Client: This site is lined with aromatic and aliphatic side chains, interspersed with hydroxyls and charges. How does a binder cover the greasy surface while satisfying the polar groups? The target is a TipAS antibiotic-recognition domain-containing protein from Actinomycetes, and the design is a 67-residue minibinder.

Target: MTDARAGVRPGSAAANELAERHRASVGAYFDCAHSMQVCLGRPFVTDPGYRAFYDGVAPGLAVWLRDVVDANARAHGVDPEAAVWE

Starting binder: MSFREFLRLRFPESTKRLIEEKLPEKQRERFRRRYREDVEEYRRIFEEEGFEGLIRRFLRIYGEVLQ

Here is the predicted structure of the unmutated complex.
Amino acid sequence: MTDARAGVRPGSAAANELAERHRASVGAYFDCAHSMQVCLGRPFVTDPGYRAFYDGVAPGLAVWLRDVVDANARAHGVDPEAAVWE
Amino acid sequence: MSFREFLRLRFPESTKRLIEEKLPEKQRERFRRRYREDVEEYRRIFEEEGFEGLIRRFLRIYGEVLQ
């Protein structure tokens, strides 16, 4: 896991593709804009249950997932620090 | 971890609140339908494969990265 993530950094083409697949998956439930996806990524670091679950799968995974979503939003013109559910 | 706790991670309360407060009725109906369908599917997976099956299904979108 550590080596695989070392090759797929937030903001890379591979990471952006993963983020877009995640957004499409959310799209089965509702139309998910990039700013909405950023809001969905915040619990990965702010919710203790999310952090515990994902970091239990692999150290640092929760933060990495949040960073992947945020970097993809930047690539699509959305400032993750200013994103709101719209 | 209980099945109920897994559902809370899959369908966070903050996300459900945003859906009910911010989305048009058509999208709220789509979410409710998919939610019912997915809960039934996750329950079936849990009964047949346990939490390992639930985790595999939940993380499938991330599978290329997590190996």
């Amino acid at each position: 896991m550590t080596d695989a993530r070392a090759g797929v950094r937030p903001g890379s083409a591979a990471a952006n593709e993963l983020a877009e697949r995640h957004r499409a998956s959310v799209g089965a439930y509702f139309d998910c804009a990039h700013s909405m996806q950023v809001c969905l990524g915040r619990p990965f670091v702010t919710d203790p249950g999310y952090r515990a679950f994902y970091d239990g799968v692999a150290p640092g995974l929760a933060v990495w997932l949040r960073d992947v979503v945020d970097a993809n939003a930047r690539a699509h013109g959305v400032d993750p620090e200013a994103a709101v559910w719209e | 971890m209980s099945f109920r706790e897994f559902l809370r991670l899959r369908f966070p309360e903050s996300t459900k609140r945003l859906i009910e407060e911010k989305l048009p009725e058509k999208q709220r109906e789509r979410f409710r339908r998919r939610y019912r369908e997915d809960v039934e599917e996750y329950r079936r997976i849990f009964e047949e494969e346990g939490f390992e099956g639930l985790i595999r299904r939940f993380l499938r979108i991330y599978g290329e990265v997590l190996q």

Consultant: We can compare each variant with its parent, the best design up to that point. All structures and binding outcomes here are computed, not measured.

Client: What do the binder mutations R8L and F58M do?

Consultant: The variant ranks about the same, so the parent stays. Position 8 in helix 1 only grazes the target with either side chain. In helix 4, F58 lies against target F53 and Y54, while methionine reaches only F53. New contacts from binder R10 and P12 may offset that loss.

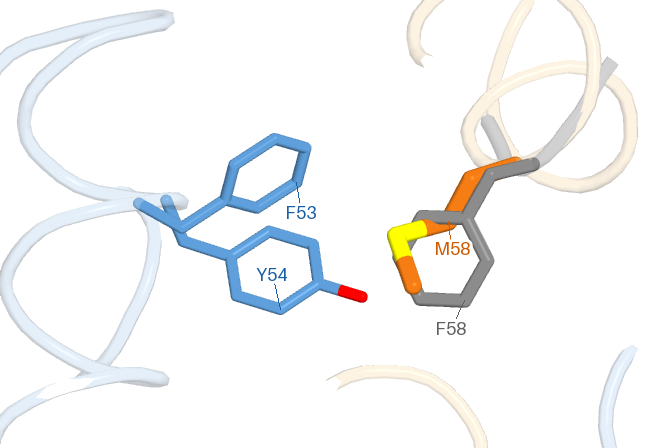
F58M beside target F53 and Y54, with the old side chain gray, the new one orange and target residues blue. Only one of the repeated predictions is pictured each time, with dashes for its possible hydrogen bonds; a bond that most other predictions lack is treated as absent in the text.

Client: What about K22I, D38L and I55M?

Consultant: Predicted affinity is lower, and they are dropped. In the parent, K22 rests on target W85, D38 hydrogen-bonds to target Y29, and I55 meets target F53. Leucine's side chain cannot make that hydrogen bond, a plausible cost, but the variant has no reliable pose to inspect.

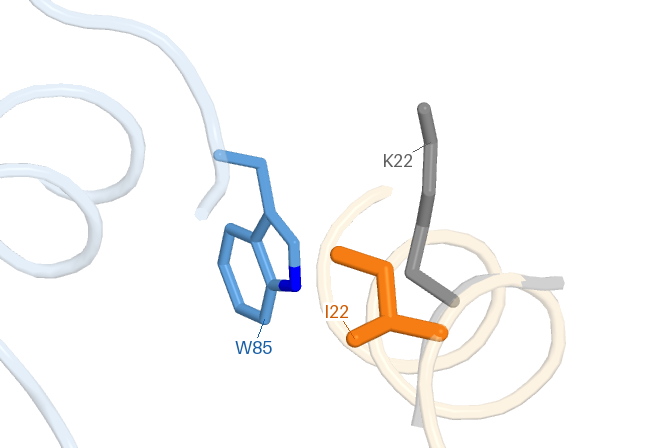
K22I near target W85, with the variant overlaid on the parent's pose.

Client: How do F11W and Y62W fare?

Consultant: The calculation favors them, and both enter the parent. Both sit in binder loops. W11 keeps the contact with target Y29 and adds F30; W62 keeps target L18, H22 and L65 and adds F44. The broader indole rings probably cover more hydrophobic surface, though neither mutation is tested alone.

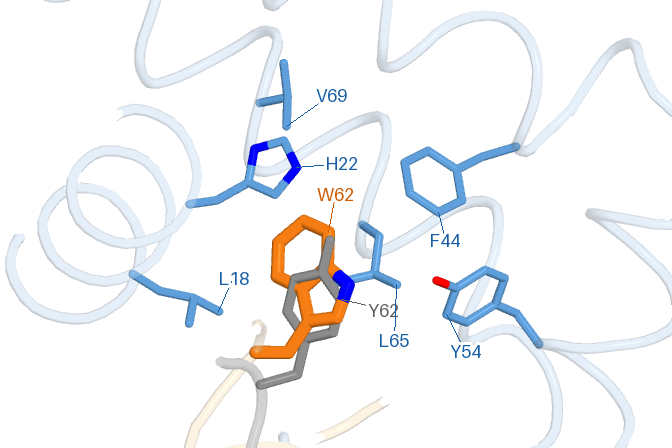
Y62W among target L18, H22, F44, Y54, L65 and V69.

Client: And L59V with V65I?

Consultant: Predicted affinity is essentially unchanged, and neither is kept. Shortening L59 in helix 4 preserves its contact with target V57 but gives up Y54. In the binder's tail, I65 touches target L18 and W64 as valine does, but loses A4. These conservative hydrophobic exchanges seem tolerated together.

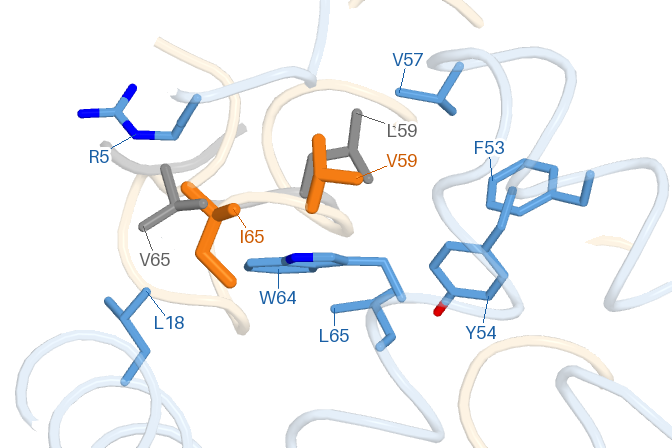
V65I and L59V with target R5, L18, F53, Y54, V57, W64 and L65.

Client: What happens with R34D and V65E?

Consultant: This variant ranks far worse and is discarded. The parent's R34, in helix 3, lies along target A28 and Y29, and its V65 against target A4, L18 and W64. Burying carboxylates on these largely nonpolar patches is likely costly, but without a dependable pose that remains an inference.

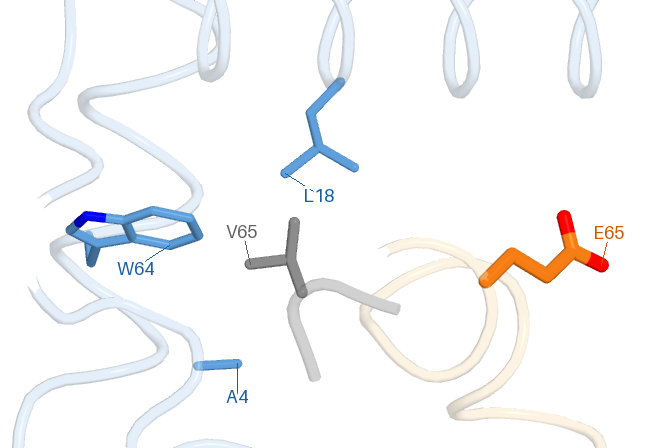
V65E overlaid on the parent's pose, near target A4, L18 and W64.

Client: What about I19Q and L59W?

Consultant: Predicted affinity is much lower, so the parent stands. Its I19, in helix 2, touches target F30 and W85, and its L59 touches target Y54 and V57. Glutamine adds polarity and tryptophan may be too bulky, but the variant's placement is too uncertain to show what goes on.

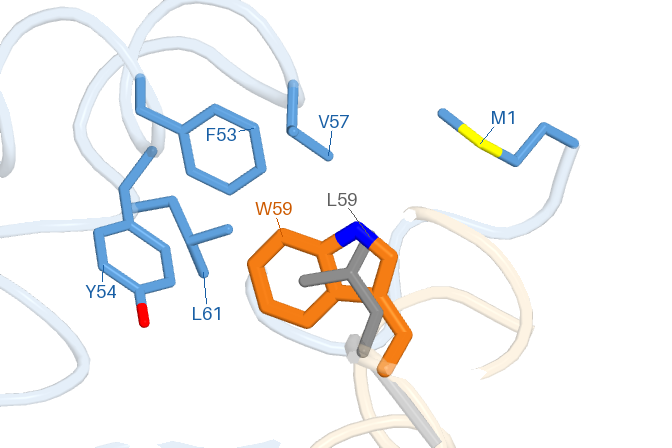
L59W with target M1, F53, Y54, V57 and L61.

Client: And the binder's L18H with I19N?

Consultant: They rank level with the parent and are not adopted. H18 keeps leucine's contact with target W85, while N19 keeps target F30 but lets go of W85. Position 19 can evidently accept a polar amide, which suggests, without proving it, that L59W is the larger burden in the previous variant.

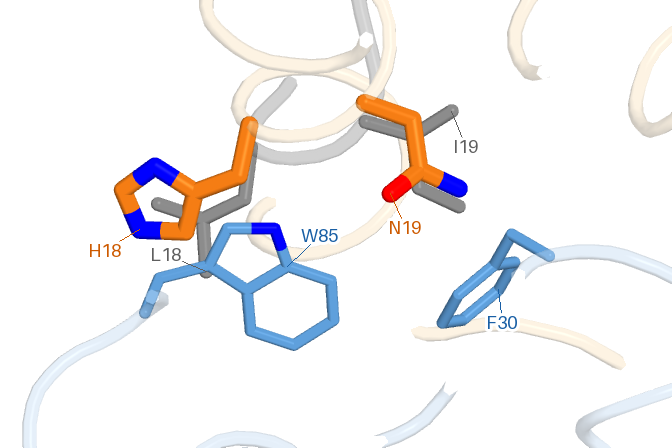
I19N and L18H beside target F30 and W85.

Client: How about F58R and G63Q?

Consultant: Predicted affinity is much higher, making this the new parent. R58 still lies against target F53, gives up Y54 and hydrogen-bonds to Y50. Arginine may suit this spot because its hydrocarbon stem can rest on a ring while its tip donates a hydrogen bond. The backbone of binder R10 also gains a bond to target Y50. Position 63 has no persistent contact before or after, but replacing glycine could stiffen the tail, so the credit cannot be divided.

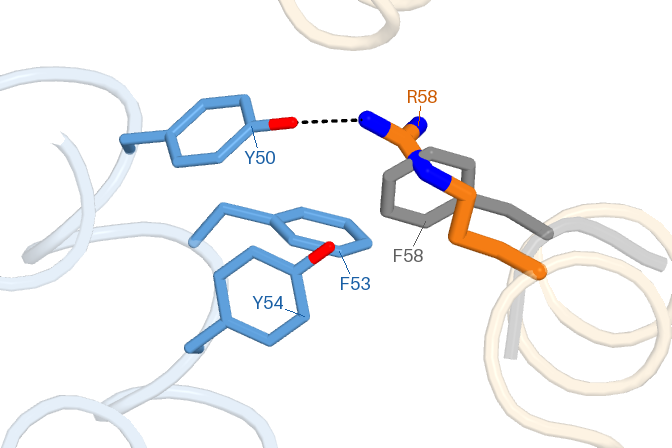
F58R beside target Y50, F53 and Y54.

Client: What do P12I, L18S and R58K do?

Consultant: They are disfavored by the calculation and left behind. In the loop after helix 1, I12 gains a backbone hydrogen bond to target Y50 but loses proline's contact with target P43. S18 no longer reaches target W85. K58 keeps target F53 without bonding to Y50, so positive charge alone may not replace arginine, though any of these losses could matter.

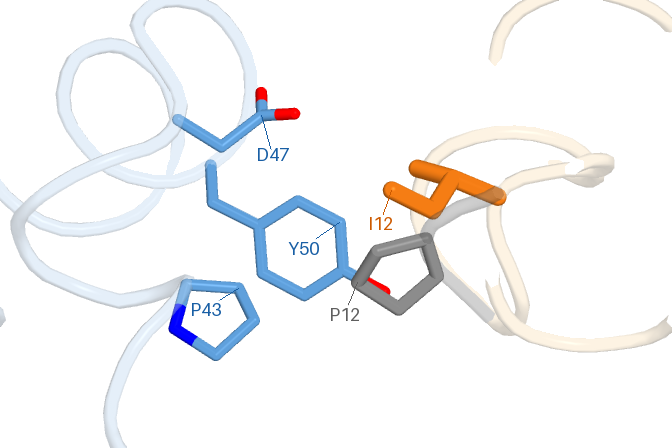
P12I with target P43, D47 and Y50.

Client: And L9M, L23Q and R34D?

Consultant: That combination ranks far worse and is set aside. M9 in helix 1 actually adds contact with target F53 and a backbone bond to Y50. Loop residue 23 trades packing against target F30 and W85 for a hydrogen bond to W85, and D34 loses target A28. Lost nonpolar coverage may outweigh the gains. Both variants carrying R34D fall sharply, which makes it suspect without isolating it.

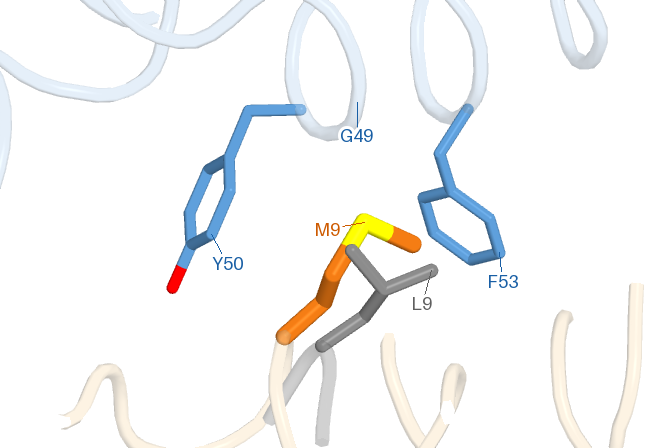
L9M beside target G49, Y50 and F53.

Client: What about L18E, E20R and R34Q?

Consultant: The variant ranks better and becomes the parent. E18 still touches target W85, Q34 still covers target A28 and Y29, and position 20 stays out of steady contact. Elsewhere, binder W11 gains target L40, while binder R58 loses target F53. These contacts do not clearly explain the gain, though a neutral, longer glutamine may fit position 34 better than aspartate.

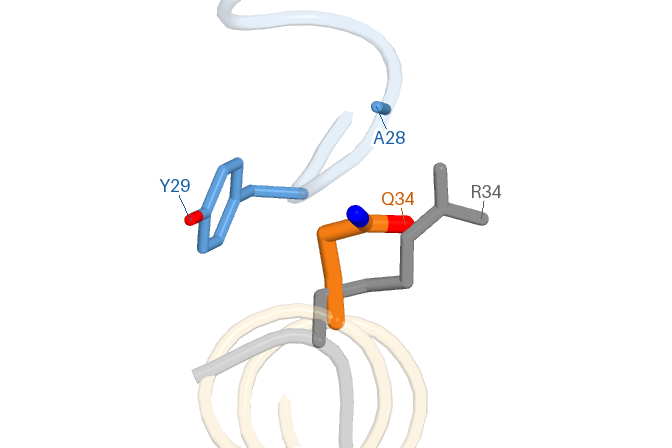
R34Q beside target A28 and Y29.

Client: How do Q27M and F31M fare?

Consultant: The calculation strongly disfavors them, and the parent is retained. Both are in helix 3. Q27 hydrogen-bonds to the side chain and backbone of target D31, which methionine merely touches. M31 keeps target Y29 but loses phenylalanine's contact with target F30 and the backbone bond to Y29. Polar pairing and ring packing probably both contribute.

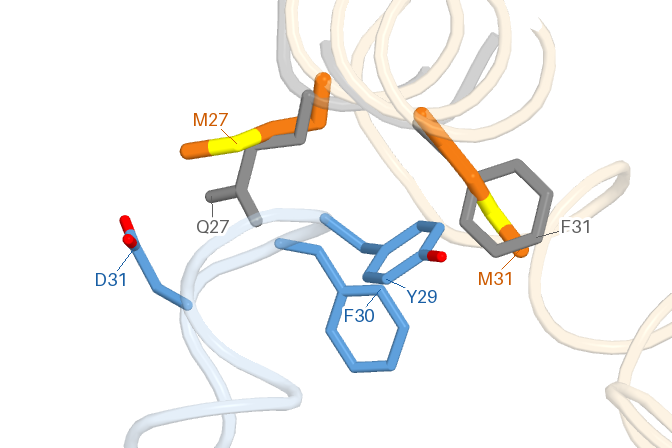
Q27M and F31M with target Y29, F30 and D31.

Client: And V65L with Q67H?

Consultant: Predicted affinity is far lower, so neither carries forward. In this parent, V65 meets target R5, V8 and W64; leucine exchanges R5 for target L18. Position 67 has no lasting contact either way. Nearby, binder W62 loses target W64 and V68, and binder I61 loses target R21. Leucine's different branching may shift the tail, although a role for histidine cannot be excluded.

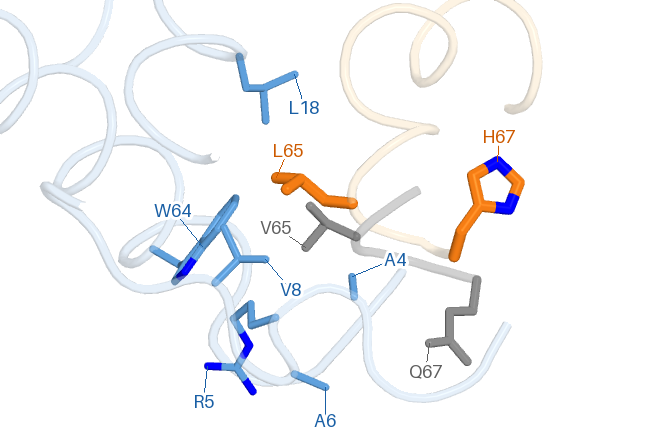
V65L and Q67H with target A4, R5, A6, V8, L18 and W64.

Client: What happens with R30S and W62Q?

Consultant: They rank far worse and are rejected. In helix 3, S30 keeps a hydrogen bond to the backbone of target Y29 but loses arginine's packing and its salt bridge with target D31. W62 spans target L18, H22, W64, L65 and V68, whereas glutamine touches only Y54 and L65. Either loss could account for much of the drop.

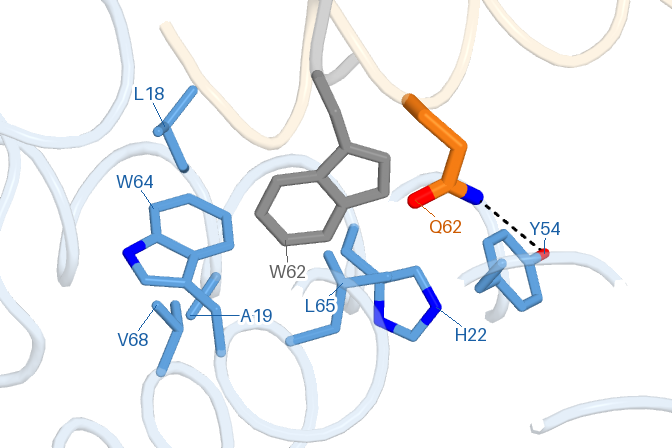
W62Q among target L18, A19, H22, Y54, W64, L65 and V68.

Client: What about L9Y and Q27E?

Consultant: Predicted affinity is lower, leaving the parent in place. Y9 reproduces leucine's contacts with target G49, Y50 and F53. E27 keeps the bond to the backbone of target D31 but loses the one to its side chain, and brings two negative charges together. Repulsion is the likelier explanation, though it is not isolated.

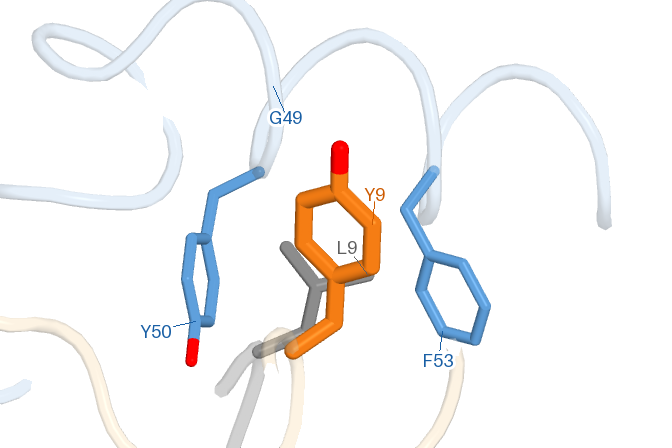
L9Y beside target G49, Y50 and F53.

Client: And K16L with Y42L?

Consultant: This pair is favored by the calculation and kept. Neither position, in helices 2 and 3 respectively, touches the target consistently before or after. Binder R10 gains a hydrogen bond to target S25 and binder E64 reaches target L18, while some packing against target A28, L40 and P43 disappears. The leucines may adjust the binder's own fold, but the contacts leave the gain unexplained.

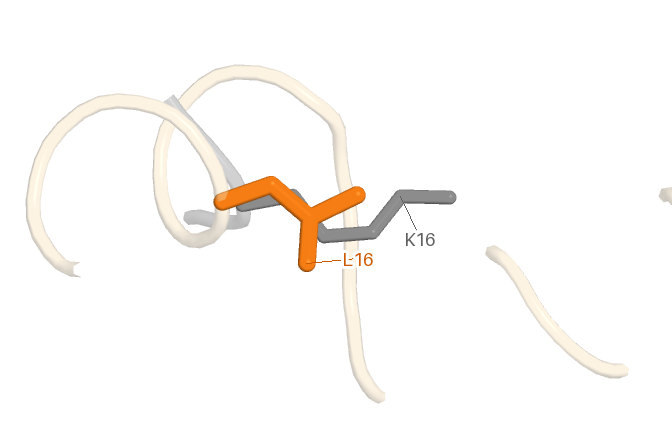
K16L, with no target residue close enough to be drawn.

Client: Which design is best overall?

Consultant: That latest one, carrying F11W, K16L, L18E, E20R, R34Q, Y42L, F58R, Y62W and G63Q. It ranks far better than the start, and its interface is predicted with confidence.

Final binder: MSFREFLRLRWPESTLREIREKLPEKQRERFRRQYREDVEELRRIFEEEGFEGLIRRRLRIWQEVLQ

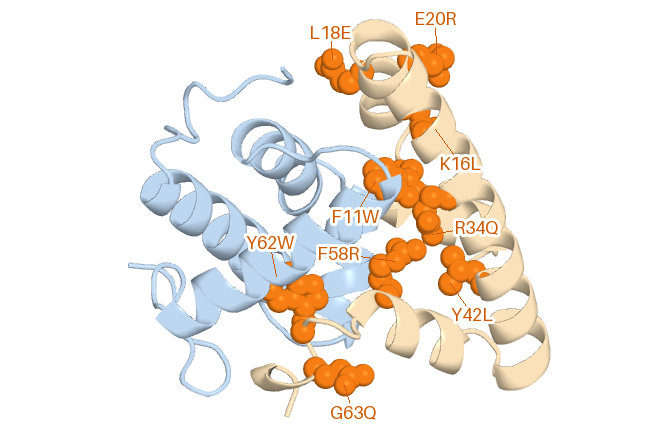
The final complex, with the target pale blue, the binder pale orange and side chains that differ from the start as orange spheres.

Client: So what does this target want from a binder?

Consultant: The predictions favor broad hydrophobic coverage: binder W11 and F31 against target Y29 and F30, and binder W62 among target L18, H22, W64, L65 and V68. Moderate aliphatic side chains complete it, with binder L9 on target Y50 and F53, leucine or valine at 59, and valine or isoleucine at 65.

They also favor matched polar groups: binder Q27 and R30 at target D31, and binder D38 at target Y29. Arginine at 58 arrives with a large predicted gain, but has no steady contact in the final complex, so its role is uncertain. Binder positions 18 and 19 tolerate some polarity, and 34 accepts glutamine.

Because the mutations come in groups, the warnings are provisional. The predictions disfavor variants with acid at binder positions 27, 34 or 65, tryptophan at 59 or leucine at 65, and those that strip away the rings at 31 and 62 or the polar partners of target D31.